Scientist: The target is an SCP domain-containing protein from Plagiorchiida, possibly just one domain of it: MQFGLGCITLTLLLVSGLSKITEREKHSLLTLHNQAREKALLGKILGQPAALRMPMMVWDDRLAQKAEIWSNKCTVGHDSKSDRADPRWSWVGQNFAAGGSVELGFNLWFNEHSSYNISTLKCNGVCGHYTQIIWADSTSLGCGVTDCPRSTFLYGKSIVCNYGPG

The starting antibody Fv, numbered sequentially along each chain, is: VH: EVQLVESGGGLIQPGGSLRLSCVVSGFSLRFNELSWIRQAPGKGLEWVSVIYGENHIGYADSVKGRFTISRDSSQNTLYLQMNSLRAEDTAVYYCARNDFDDYAWGQGTLVTVSS VL: DIQMTQSPSPLSASVGDRVTITCQASQDVSNYVNWYQQKPGKAPKLLIHDATNLQAGVPSRFSGSGSGTDFTFTISSLQPEDIATYYCQQLADLPYTFGGGTKVEIK

Colleague: All structures and binding effects here are computed, not measured.

Scientist: Heavy Phe31 rests against target Asn34, Gln35, Glu38 and Met56, and heavy Phe100 against target Ser28, Leu32 and Glu103. What does heavy Phe31Asp/Phe100Tyr do to binding?

Colleague: It greatly impairs predicted binding, leaving no reliable pose. Aspartate may repel target Glu38, and tyrosine's hydroxyl may suit target Leu32 poorly, but their effects can't be separated.

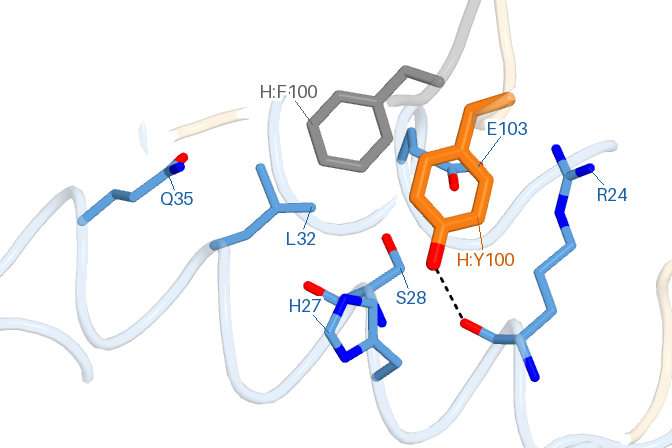
Heavy Phe100Tyr near target Ser28, Leu32 and Glu103, with the old side chain gray, the new one orange and target residues blue. Only one of the repeated predictions is pictured each time, with dashes for its possible hydrogen bonds; the text counts only contacts that most of the models share.

Scientist: Heavy Tyr52 lies against target His27 and hydrogen-bonds to it. Does heavy Tyr52Asp/Phe100Glu, which also replaces the ring by target Leu32, make the binder less effective?

Colleague: Yes, far less effective in the prediction, with no dependable placement. Two aromatic surfaces become acids, and heavy Glu100 could clash in charge with target Glu103.

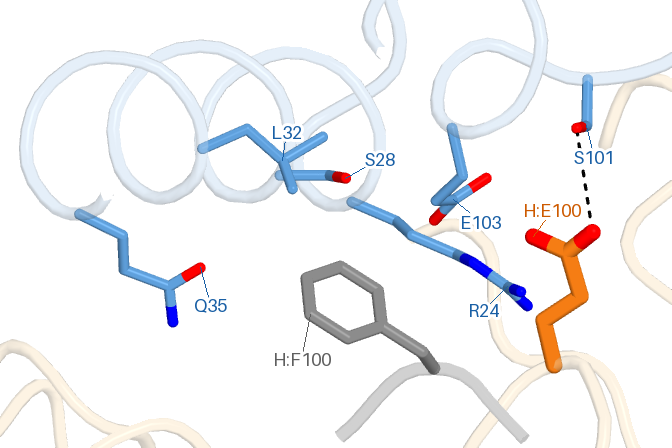
Heavy Phe100Glu near target Ser28, Leu32 and Glu103.

Scientist: Heavy Tyr103, in CDR-H3, hydrogen-bonds to target Arg24. Any binding penalty from heavy Tyr103Gln?

Colleague: Yes, a predicted penalty, and the pose becomes uncertain. Glutamine can hydrogen-bond too, so tyrosine's reach or rigidity probably matters.

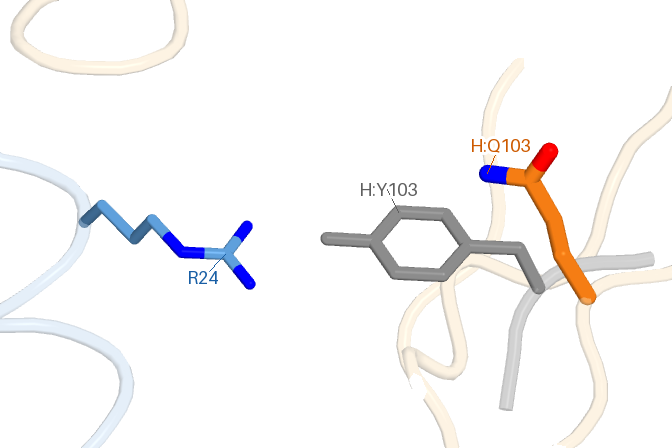
Heavy Tyr103Gln, laid onto the earlier design's pose, near target Arg24.

Scientist: Take heavy Phe31Arg with light Leu91Arg. The phenylalanine covers the target helix around Gln35, while the leucine grazes target Arg24. Does this design retain, exceed or fall short of the current lead's binding?

Colleague: It is predicted to fall short, without a convincing pose. Heavy Arg31 might pair with target Glu38 but gives up the ring, and light Arg91 may repel target Arg24.

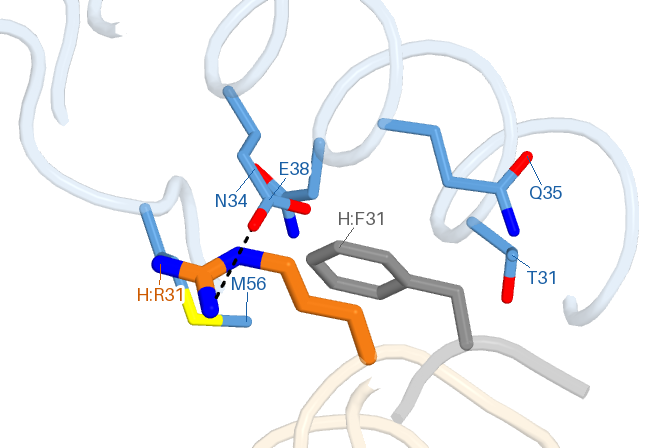
Heavy Phe31Arg near target Asn34, Gln35, Glu38 and Met56.

Scientist: Heavy Phe31Lys/Tyr52Leu replaces the rings beside target Gln35 and His27. How does it affect binding?

Colleague: Modelled binding drops sharply, and no trustworthy pose emerges. Lysine lacks a flat face and leucine lacks the hydroxyl, though either mutation could dominate.

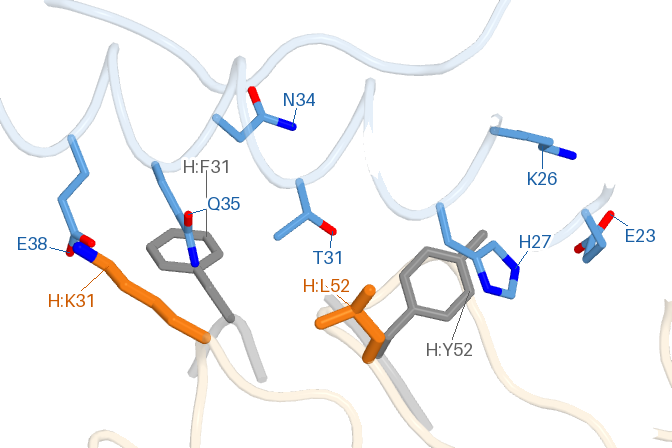
Heavy Phe31Lys/Tyr52Leu, laid onto the earlier design's pose, near target His27, Gln35 and Glu38.

Scientist: Light Ala92, in CDR-L3, touches target Thr22 and makes backbone-to-backbone hydrogen bonds with target Glu23 and Arg24. Is the binder less effective with light Ala92Asn?

Colleague: Yes, predicted binding is weaker and the placement unclear. Backbones this close probably leave little room for a larger side chain.

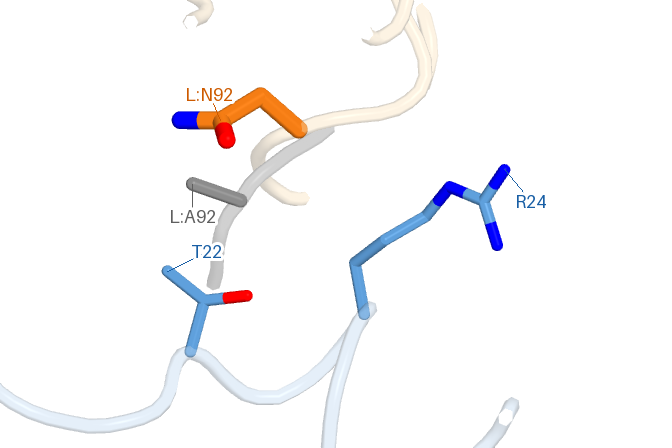
Light Ala92Asn near target Thr22 and Arg24.

Scientist: Is there a penalty for light Ala92Asp, at that same backbone contact?

Colleague: Yes, a large computed one, with no settled pose. Aspartate is about asparagine's size, so its charge, near target Glu23 and Glu25, may add to the crowding.

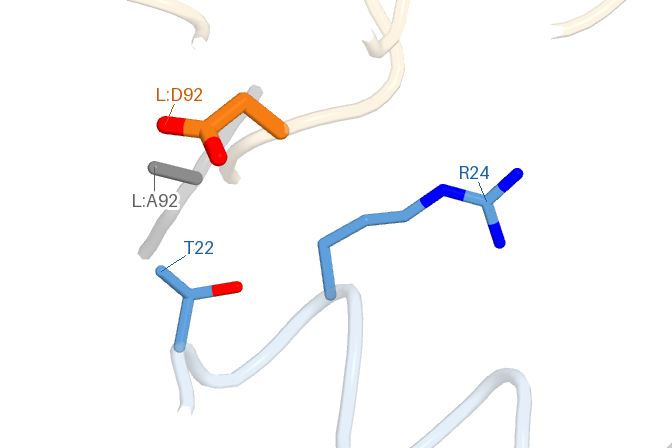
Light Ala92Asp near target Thr22 and Arg24.

Scientist: In CDR-H2, heavy Tyr52 holds target His27 and heavy Glu54 just brushes target Met56. How does heavy Tyr52Val/Glu54Gly compare with the current lead?

Colleague: It exceeds it in predicted binding and becomes the current lead. Valine keeps touching target His27 without the hydrogen bond, and heavy His56 joins it there. Glycine makes no lasting contact. The smaller residues may let the loop settle, but neither mutation is isolated.

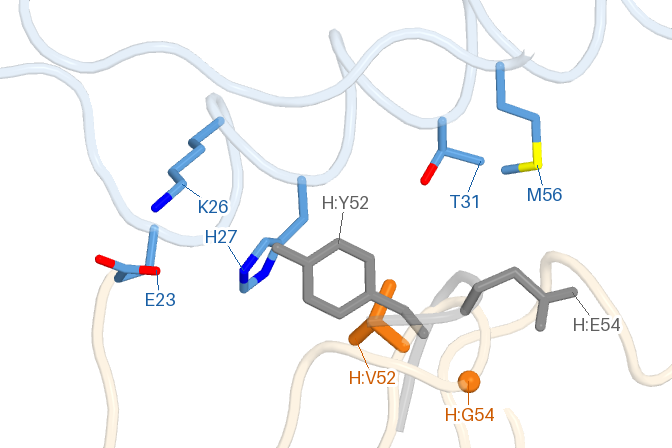
Heavy Tyr52Val/Glu54Gly near target His27, Thr31 and Met56.

Scientist: Light Leu91 now leans on target Arg24, and light Ala92 still pairs with the target backbone. What does light Leu91Gly/Ala92Leu do?

Colleague: It severely impairs predicted binding, with no credible pose. Glycine may remove support for target Arg24, while leucine probably crowds the backbone pairing.

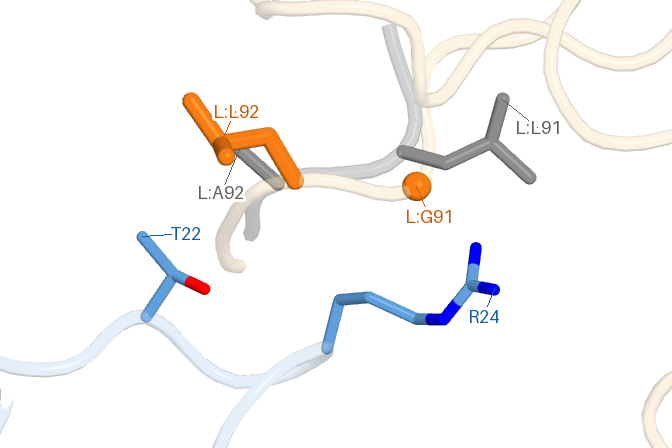
Light Leu91Gly/Ala92Leu near target Thr22 and Arg24.

Scientist: Heavy Phe31 currently contacts target Thr31, Asn34, Gln35 and Glu38, and light Leu91 contacts target Arg24. Does heavy Phe31Met with light Leu91Phe weaken binding?

Colleague: Yes, greatly, according to the prediction, and the pose is unresolved. Both positions stay hydrophobic, which suggests that shape matters at one or both.

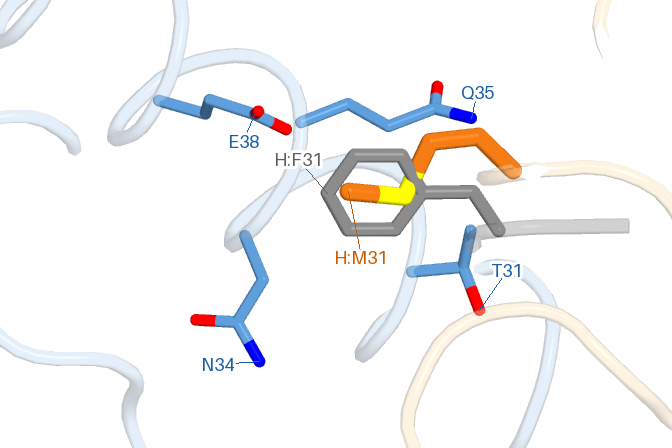
Heavy Phe31Met near target Thr31, Asn34, Gln35 and Glu38.

Scientist: Light Ser30, in CDR-L1, hydrogen-bonds to Asp147 and Lys157 on the target's strands. Any cost to light Ser30Gly?

Colleague: Yes, a heavy predicted cost, and no firm pose. A hydroxyl can both donate and accept hydrogen bonds, suiting this acid and base. Glycine removes it and may also loosen the loop.

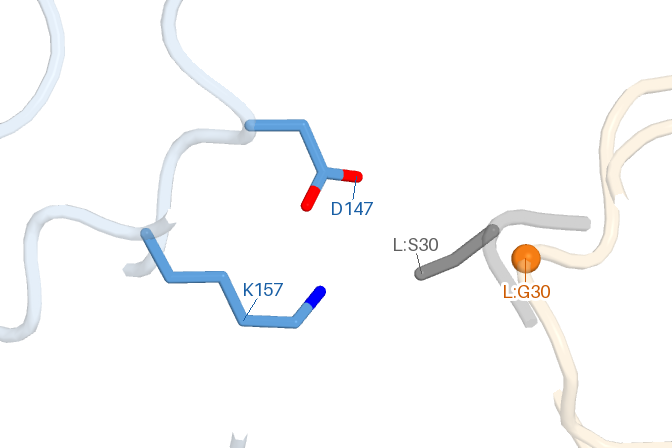
Light Ser30Gly near target Asp147 and Lys157.

Scientist: Heavy Val52 touches target His27, and light Asp93 hydrogen-bonds to target Glu23's backbone. Where does heavy Val52Tyr with light Asp93Asn stand against the current lead?

Colleague: Its modelled binding exceeds the lead's, so both mutations carry forward. The restored tyrosine lies against target His27 and hydrogen-bonds to target Glu23, while heavy His56 loses its contact. Asparagine keeps the backbone bond and touches target Thr22. Removing a negative charge beside target Glu23 plausibly helps, though the tyrosine could also account for the gain.

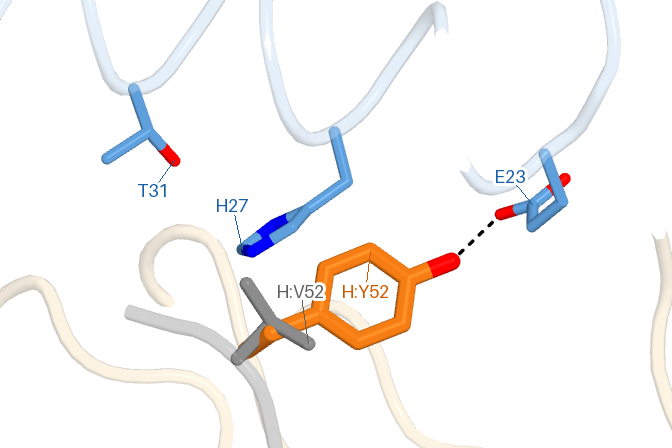
Heavy Val52Tyr near target Glu23, His27 and Thr31.

Scientist: Light Tyr96 only skims target Glu23 and Arg24. What effect does light Tyr96His have?

Colleague: It enhances predicted binding, giving a new current lead. Histidine makes no consistent target contact, but heavy His56 returns to target His27, heavy Asn98 gains a backbone hydrogen bond with target Arg24, and light Asn31 bonds to target Lys157. Heavy Tyr52 loses its bond to target Glu23. The smaller ring may let the surrounding loops reseat.

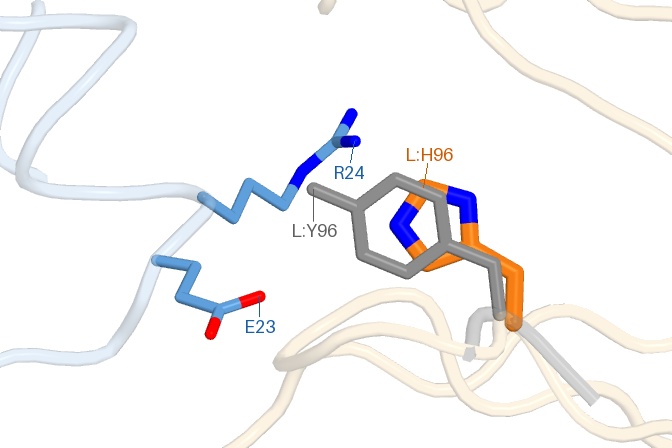
Light Tyr96His near target Glu23 and Arg24.

Scientist: Heavy Phe31 meets target Thr31, Gln35 and Glu38. Light Tyr32 lies against target Thr22, Arg24 and Glu25, hydrogen-bonding to the last. Does heavy Phe31Leu with light Tyr32Leu reduce binding?

Colleague: Yes, expected binding is far weaker, with no reliable placement. Leucine probably can't match either ring's breadth, and it lacks a hydroxyl for target Glu25.

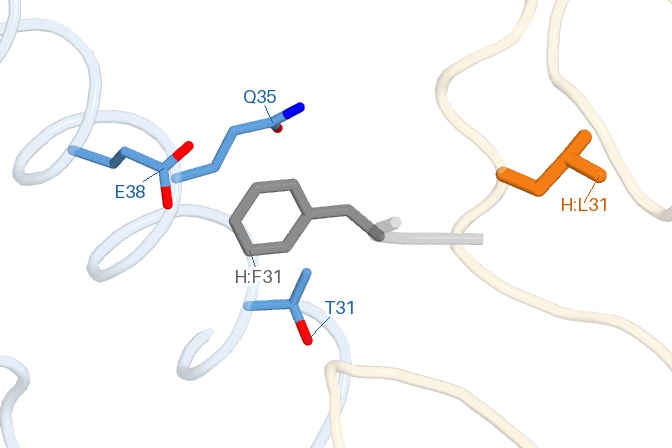
Heavy Phe31Leu, laid onto the earlier design's pose, near target Thr31, Gln35 and Glu38.

Scientist: Heavy Asn32, in CDR-H1, has no persistent target contact. Any penalty from heavy Asn32Ser?

Colleague: None; it's a predicted bonus, and the mutation is kept. Serine has no persistent contact either, so the contacts don't explain the gain.

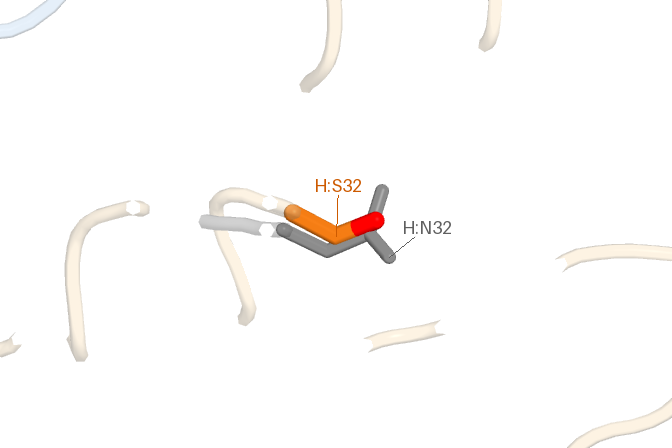
Heavy Asn32Ser, with no target residue close enough to be drawn.

Scientist: Which design is best overall?

Colleague: That one, with a confidently modelled interface and far better predicted binding than the start. It carries heavy Asn32Ser/Glu54Gly and light Asp93Asn/Tyr96His: VH: EVQLVESGGGLIQPGGSLRLSCVVSGFSLRFSELSWIRQAPGKGLEWVSVIYGGNHIGYADSVKGRFTISRDSSQNTLYLQMNSLRAEDTAVYYCARNDFDDYAWGQGTLVTVSS VL: DIQMTQSPSPLSASVGDRVTITCQASQDVSNYVNWYQQKPGKAPKLLIHDATNLQAGVPSRFSGSGSGTDFTFTISSLQPEDIATYYCQQLANLPHTFGGGTKVEIK

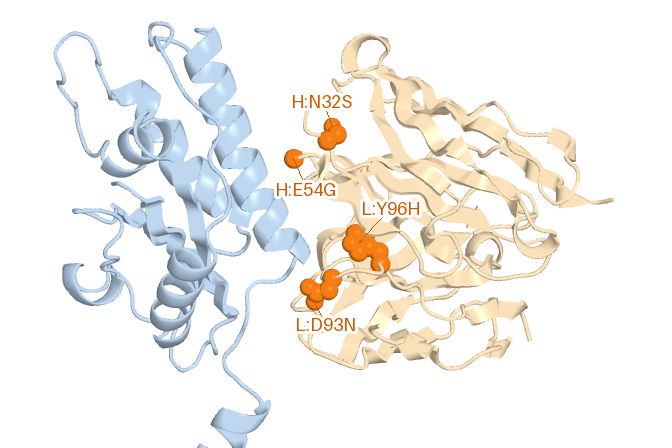
The final complex, with the target pale blue, the binder pale orange and side chains that differ from the start as orange spheres.

Scientist: What does this target want from a binder?

Colleague: The predictions favor a close fit around target Thr22 to Glu25. That means small alanine at light 92 for backbone pairing, tyrosine at heavy 103 for target Arg24, and serine at light 30 for target Asp147 and Lys157. Single mutations support all three.

Paired mutations suggest, less firmly, keeping phenylalanine at heavy 31 and 100, tyrosine at light 32, leucine at light 91 and neutral asparagine at light 93. Heavy 52 accepts tyrosine or valine against target His27. The final model also has salt bridges from heavy Arg30 to target Glu38 and from heavy Glu33 to target Arg24, neither probed by mutation.

Every predicted gain includes a smaller or uncharged replacement at heavy 32 or 54, or light 93 or 96. The predictions favor such adjustments while avoiding bulk at light 92, loss of the anchoring rings and hydroxyls, and new charges beside like charges on the target.